Designing a minibinder against an NAD(P)-binding protein

Our target is an NAD(P)-binding protein from leotiomyceta.

Here is its sequence: MPIYTASKHALVGLTRSLGPQFIKENITVNCICPAFVPTNLCPPHMLAKFPKEHITPMTTVLKAFNTFLADNTMTGEIVEVSLGHLFFRQVPEYPNESQRWIGEEAKEFWAQAYEEAPPAKNGV

And here is the 66-residue minibinder we start from: MREFVEFLEKLLQEAARRRGRRIIVIIVGDDDVAVIGSEPSPKARRLYEAIREVAEVLERLAEENR

Structure prediction before any mutation:
């Protein structure tokens, strides 16, 4: 399932990277990753065999969804939904401060650099 | 999951309309993906289309593994 797994990670990455870019335009983008949720796609005999201690209710998915609808400040967030609980997932810790700065603060540097680096030509 | 997603979409469209904002929520399950969004602005349309393209790959893979 490498292509499916890669696409799943791509959606998480797209959410985290692009969600913050649109908040000034009043757009929020967030992602819910539910654990096993009983749906009508699960055959009844399989659902009956599934360990109940690992089932995530649909009401927990709805709770996460309503959180994103209600809070205009939440964007670029990934929430795992499991066993009645919401787990907001952070990116892994950076290996050092340089990588943290590149990942979190350099975008302000690059945004400023683009503003300060207009076309050098006066004739463009 | 289709009926639940349709319910969530109605909630999202109403919240977006009432609050005058655009909301996109992606639900990434073990074998299915739903992209639920209000009407995108022209500037955000490319973002929504990119998300939909990835989601369509995931949906196709889930169907192939039935």
């Amino acid at each position: 399932m490498p292509i499916y797994t890669a696409s799943k990670h791509a959606l998480v990455g797209l959410t985290r990277s692009l969600g913050p870019q649109f908040i000034k335009e009043n757009i929020t983008v967030n992602c819910i990753c539910p654990a096993f949720v009983p749906t009508n796609l699960c055959p009844p005999h399989m659902l009956a065999k599934f360990p109940k201690e690992h089932i995530t209710p649909m009401t927990t998915v709805l709770k996460a969804f309503n959180t994103f609808l209600a809070d205009n400040t939440m964007t670029g967030e990934i929430v795992e939904v499991s066993l009645g609980h919401l787990f907001f997932r952070q990116v892994p810790e950076y290996p050092n401060e340089s990588q943290r700065w590149i990942g979190e603060e350099a975008k302000e540097f690059w945004a400023q650099a683009y503003e300060e680096a207009p076309p050098a030509k006066n004739g463009v | 999951m289709r009926e639940f997603v349709e319910f969530l979409e109605k909630l999202l469209q109403e919240a977006a309309r009432r609050r005058g904002r655009r909301i996109i929520v992606i639900i990434v399950g073990d074998d299915d993906v739903a992209v639920i969004g209000s009407e995108p602005s022209p500037k955000a349309r490319r973002l929504y289309e990119a998300i939909r393209e990835v989601a369509e790959v995931l949906e196709r893979l889930a169907e192939e593994n039935r």

Every structure and binding outcome that follows is a prediction from a modeled interface, with nothing measured.

We begin in the binder's first strand, where the Gly29Phe mutation boosts predicted affinity for the target. Glycine offers only a backbone hydrogen bond to target Tyr4. Phenylalanine keeps that bond and lays its ring against target Pro34 and Asn40, so the gain probably comes from covering more surface. This variant becomes the parent sequence, meaning the best design so far, on which new mutations are made.

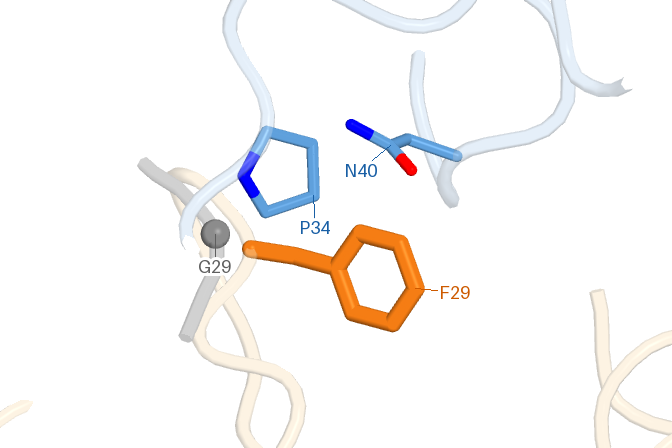
Gly29Phe beside target Pro34 and Asn40, with the old residue in gray, the new side chain in orange and target residues in blue. In every panel, a dashed line is a polar contact in that particular model; some don't hold up in repeat predictions, and the text doesn't count them.

Against the target, the Arg21Met variant is predicted to perform on par with the parent sequence. In the loop before the first strand, methionine keeps arginine's contacts with target Asn26 and Asn72, but gives up hydrogen bonds to target Thr28 and the backbone of Phe68 and Leu69. Those bonds appear dispensable, though with no gain we keep arginine.

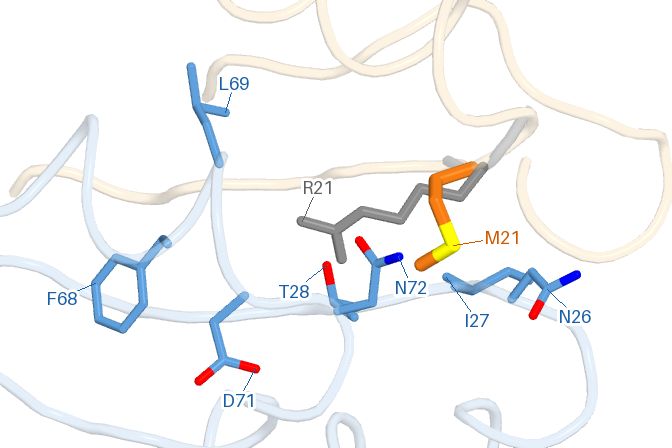
Arg21Met among target Asn26, Thr28, Phe68, Leu69 and Asn72.

It seems from the model that the Asp30Asn variant binds about as strongly as the parent sequence. Just past the first strand, aspartate only skims the target, while neutral asparagine gains a backbone hydrogen bond to target Tyr4. Meanwhile, binder Val54 loses target Leu11. These small changes may offset each other, and we leave the mutation behind.

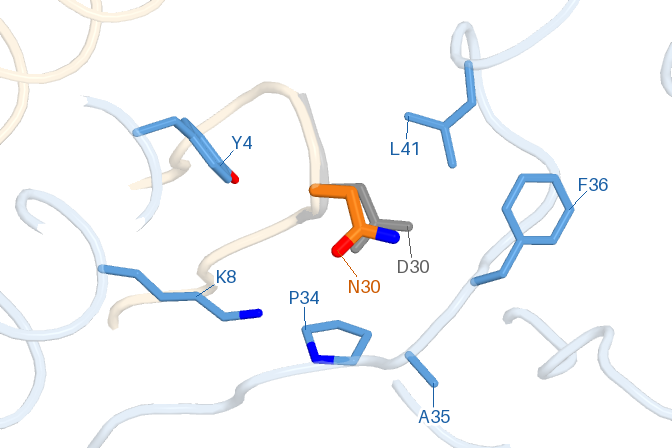
Asp30Asn near target Tyr4, Lys8 and Pro34.

For the Ile24Ser variant, the computed binding affinity declines. Both residues pair their backbone with target Thr28 and Asn30, joining the binder's first strand to a target strand, and both touch target Val29. So the contacts don't explain the loss. Perhaps serine is too small to shield that pairing, or is less inclined to form a strand.

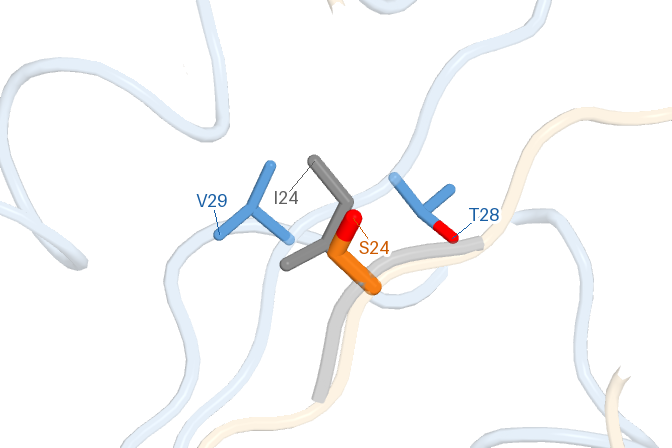
Ile24Ser opposite target Thr28 and Val29.

At the same position, the Ile24Gln mutation spares predicted affinity. The backbone pairing and the contact with target Val29 survive again, with some reshuffling elsewhere. Glutamine is polar too, which suggests that serine's trouble lies in something other than polarity, such as its size. We stay with isoleucine.

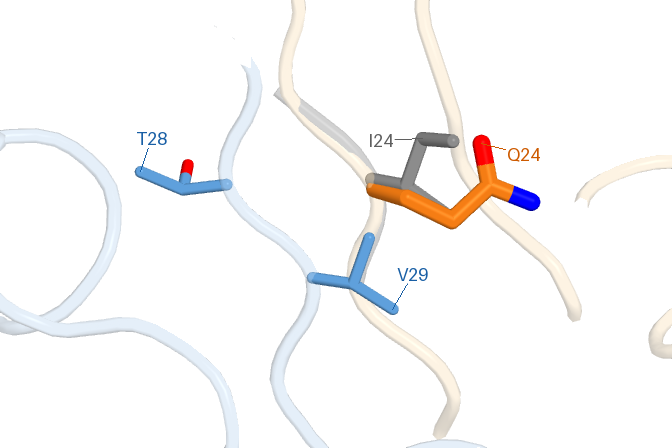
Ile24Gln opposite target Thr28 and Val29.

Moving to the binder's second helix, the Ala62Lys variant is expected to perform on par with the parent sequence. Alanine touches target Tyr4, and so does lysine. The added length and positive charge find no new partner, and we don't adopt them.

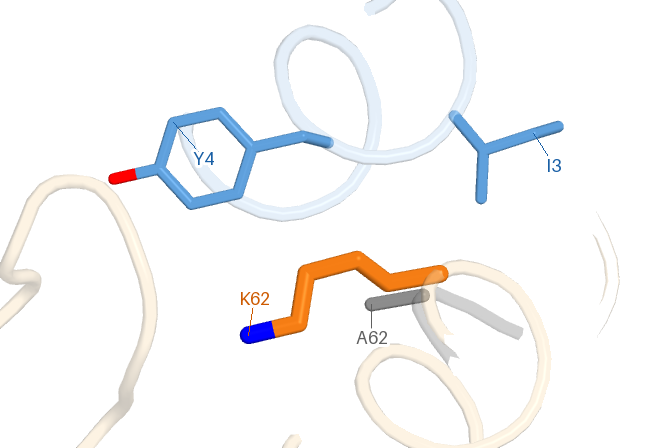
Ala62Lys next to target Ile3 and Tyr4.

The Met1Tyr+Phe29Tyr variant seems, by prediction, to bind far less strongly than the parent sequence. Beforehand, the binder's N-terminal Met1 rests against target Thr39, Asn40 and Met58, and its Phe29 against target Pro34 and Asn40. Afterward, the binder cannot be placed reliably, so we have no new contacts to read. Two tyrosines might crowd the area around target Asn40, but this variant can't apportion the blame.

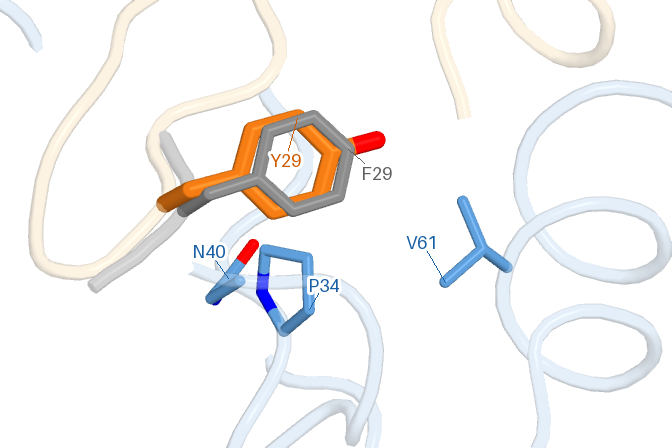
The Phe29Tyr mutation of this pair, with target Pro34, Asn40 and Val61.

For the Ile27Lys+Ala44Val variant, the modeled binding affinity declines steeply. In the parent sequence, binder Ile27 reaches from the first strand to target Ile32 and Pro34, while binder Ala44, in the second helix, meets the target's own Ile27. Again, no trustworthy arrangement of the complex emerges. Burying a charge on a nonpolar patch is a plausible cause, although the bulkier valine could contribute.

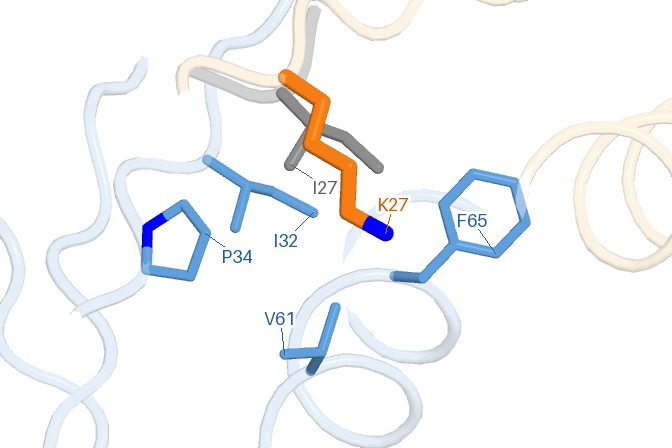
The Ile27Lys mutation of this pair, with target Ile32, Pro34, Val61 and Phe65.

The Asp31Arg mutation, in the loop between the binder's first two strands, leaves predicted affinity about where it is. Aspartate grazes target Tyr4, Asn40 and Leu41, and arginine grazes target Met1 and Tyr4. With so little contact, even reversing the charge apparently matters little, and the parent sequence stands.

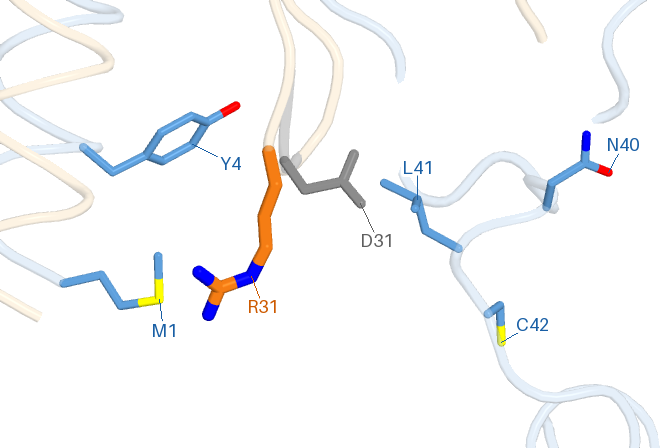
Asp31Arg near target Met1, Tyr4, Asn40 and Leu41.

Against the target, the Leu12Ala+Ala55Ser variant is computed to perform about as well as the parent sequence. Shortening Leu12 in the first helix nearly removes its contacts with target Phe65 and Leu69, while position 55 in the second helix remains at the fringe of target Leu11. Binder Phe4 and Leu11 pick up target Leu62 and Phe65, respectively, which may compensate. Neither mutation goes forward.

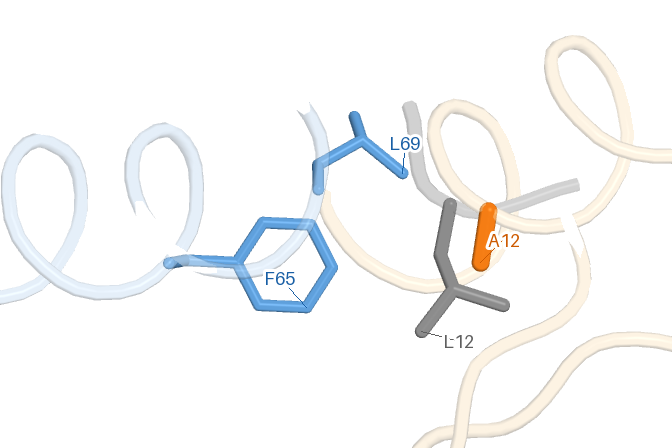
The Leu12Ala mutation of this pair, facing target Phe65 and Leu69.

It seems that the Ile51Leu variant, as modeled, binds about as strongly as the parent sequence. Either side chain reaches from the second helix to target Leu14, so this nonpolar contact appears tolerant of a change in branching. We keep isoleucine.

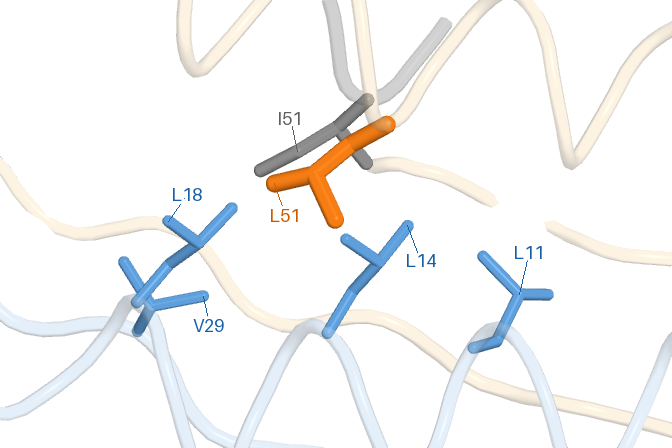
Ile51Leu among target Leu11, Leu14, Leu18 and Val29.

For the Phe29Tyr variant, now a single mutation, the predicted binding affinity declines. The ring still meets target Pro34, but the contact with target Asn40 and the backbone hydrogen bond to target Tyr4 are gone. The added hydroxyl may be hard to accommodate, shifting the ring. This mutation therefore probably contributes to the larger loss we saw when it was paired with Met1Tyr.

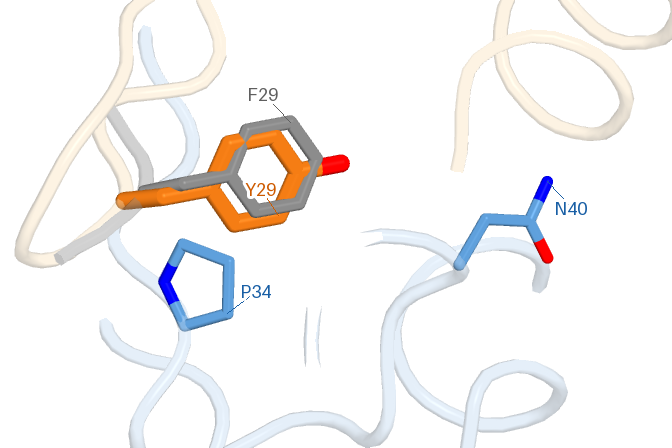
Phe29Tyr beside target Pro34 and Asn40.

The Ile27Ala mutation compromises computed affinity for the target. Where isoleucine covers target Ile32 and Pro34, alanine scarcely reaches Ile32, and nearby binder Val25 loses target Phe68. No charge is introduced this time, so we can infer that nonpolar bulk at this strand position matters in its own right.

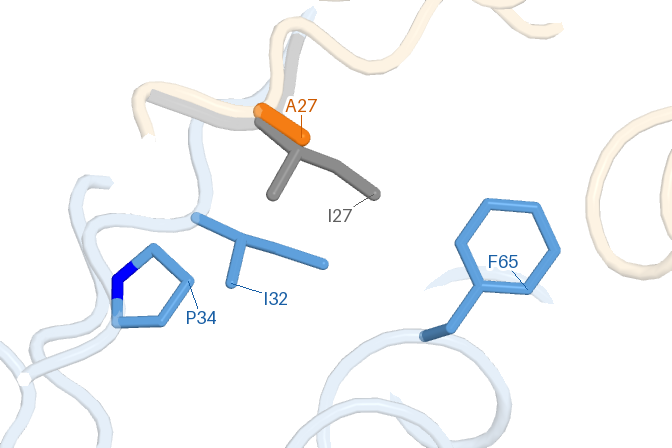
Ile27Ala facing target Ile32, Pro34 and Phe65.

Against the target, the Met1Tyr+Leu12Ile variant is predicted to perform worse than the parent sequence. Tyrosine retains methionine's contacts with target Thr39, Asn40 and Met58, and isoleucine retains leucine's with target Phe65 and Leu69. Other contacts come and go without offering a clear explanation. Isoleucine generally suits a helix less well than leucine, but either mutation could be responsible.

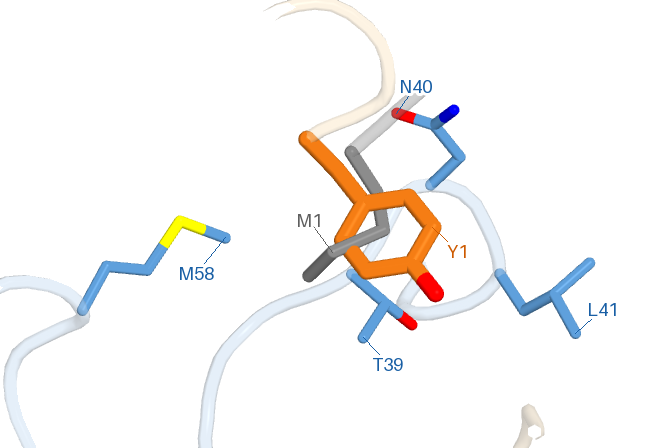
The Met1Tyr mutation of this pair, near target Thr39, Asn40 and Met58.

Back in the first strand, the model suggests that the Ile26Leu+Val28Phe variant binds less strongly than the parent sequence. The backbone pairing holds. Position 26 keeps target Cys31 and adds Leu11, while position 28 keeps target Lys8 and Leu11 and adds Val12, Cys31 and Cys33. Notice that more contact need not mean a better fit. The large ring may crowd this site, though we can't separate its effect from leucine's.

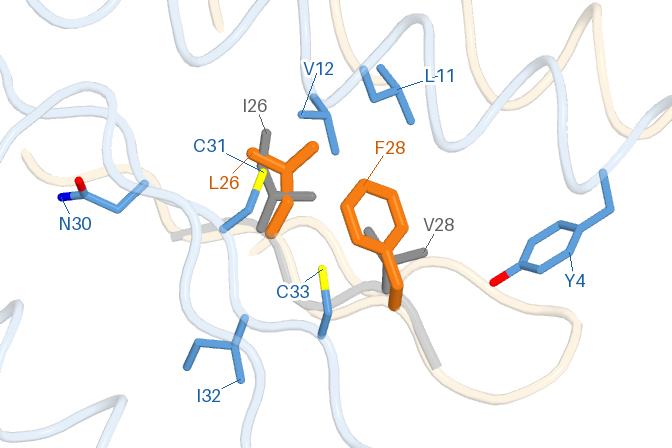
Ile26Leu+Val28Phe against target Leu11, Val12, Cys31 and Cys33.

For the Asp31His variant, the expected binding affinity holds steady. Histidine leans on target Met1, whereas aspartate has only glancing contacts. As with arginine here, the result suggests a permissive position at the edge of the interface, and the parent sequence is unchanged.

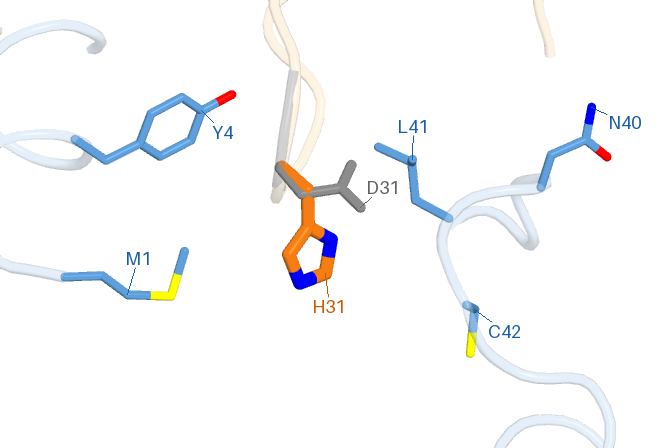
Asp31His near target Met1, Tyr4, Asn40 and Leu41.

The Arg22Pro mutation, just before the first strand, boosts predicted affinity for the target. Proline keeps the contact with target Ile27 and the backbone hydrogen bond to target Thr28. It has no amide hydrogen, and the backbone bond to target Asn26 disappears. Elsewhere, binder Leu47 gains target Ile27, and the backbones of binder Asp31 and Leu58 gain hydrogen bonds to target Tyr4 and Ser7, respectively. Proline's rigid ring may hold the loop in a shape ready for strand pairing. This variant is our new parent sequence.

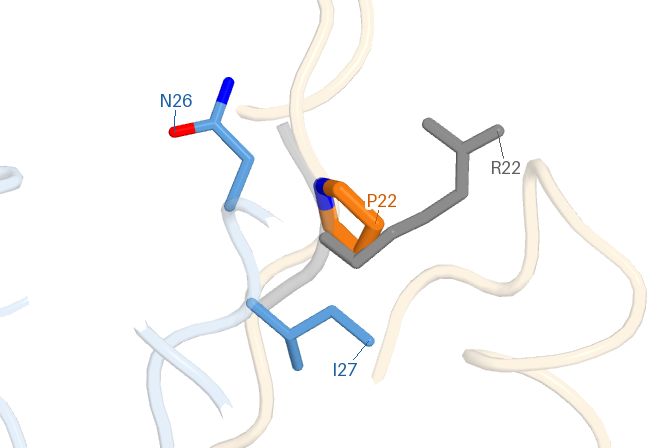
Arg22Pro beside target Asn26 and Ile27.

Against the target, the Arg21Met+Asp30Arg variant is computed to perform better than the parent sequence. Methionine preserves the loop's contacts with target Asn26 and Asn72, and binder Arg19 now reaches target Asn72 and hydrogen bonds to the backbone of target Phe68. Binder Arg30 only brushes target Met1 and Tyr4, and binder positions 29, 30 and 31 all lose their backbone bonds to that tyrosine. These contacts don't readily explain the gain. Arg21Met alone was neutral, but that was before Pro22, so we can't credit either mutation individually. Both go forward into the parent sequence.

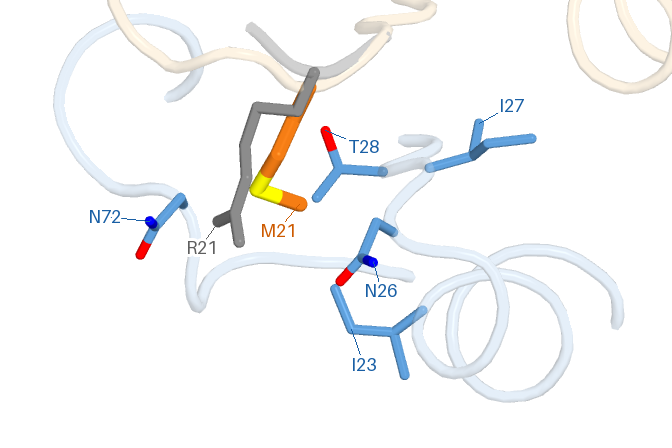
The Arg21Met mutation of this pair, with target Asn26, Thr28 and Asn72.

It seems from the prediction that the Ile51Met+Leu58Thr variant binds far less strongly than the parent sequence. Both positions lie in the second helix. Methionine keeps target Leu14 but loses Leu18, and threonine keeps target Ser7 but loses Ala10 and Leu11. The likely cost is thinner nonpolar contact between the helices, perhaps compounded by threonine's weak preference for a helix. Each mutation's share is unknown, and we keep neither.

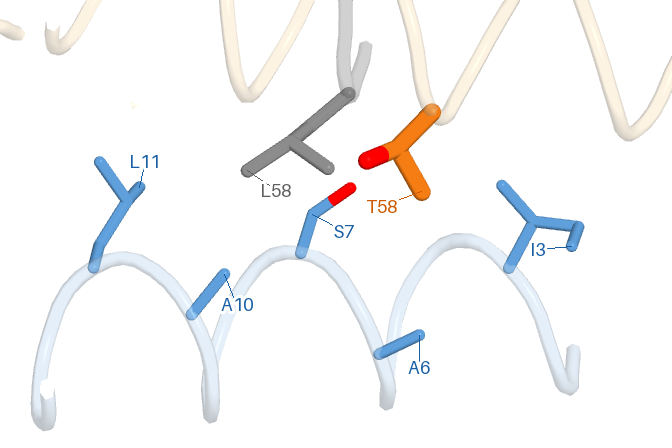
The Leu58Thr mutation of this pair, facing target Ser7, Ala10 and Leu11.

That leaves Arg21Met+Arg22Pro+Gly29Phe+Asp30Arg as the best design overall. Its interface is modeled with confidence, and it is predicted to bind far better than the starting design.

Here is its sequence: MREFVEFLEKLLQEAARRRGMPIIVIIVFRDDVAVIGSEPSPKARRLYEAIREVAEVLERLAEENR

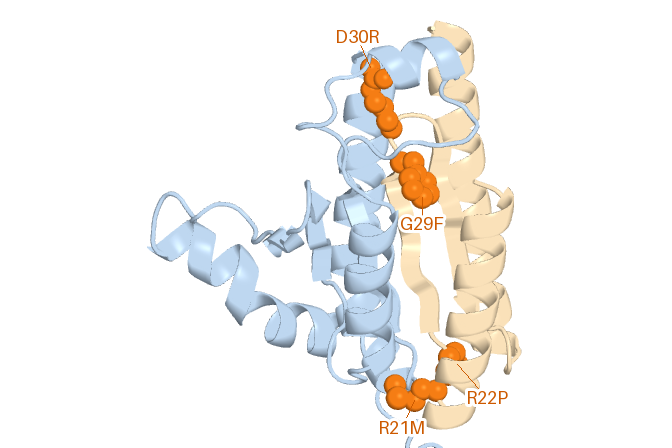
The whole final complex, with the target in pale blue, the binder in pale orange and the side chains that differ from the start as orange spheres.

So what does this target want from a binder? The predictions favor a strand that pairs with the target's own, with the backbone of binder positions 22, 24, 26 and 28 bonded to target Thr28, Asn30 and Ile32. They favor proline at the entrance, position 22, and isoleucine or glutamine over serine at 24. A substantial nonpolar side chain, isoleucine here, suits position 27 over target Ile32 and Pro34, and phenylalanine at 29 does better than glycine or tyrosine.

Around that strand, the favored design presents nonpolar helix faces. Binder Phe4, Phe7, Leu8, Leu12 and Ala15 cover the target helix from Met58 to Leu69. Binder Leu47, Ile51, Val54 and Leu58 cover target Ala10, Leu11, Leu14, Leu18 and Phe22, with a salt bridge from binder Lys43 to target Glu25 alongside. In the binder's loops, Met21 and Arg30 are favored as a pair, while position 31, like helix position 62, accepts a change of charge with little predicted effect.

The predictions argue against shrinking binder position 27 or adding a hydroxyl to the ring at 29. More tentatively, because the evidence comes from paired mutations, they also discourage tyrosine at 1, a charge at 27, a large ring at 28, and methionine at 51 together with a small polar residue at 58.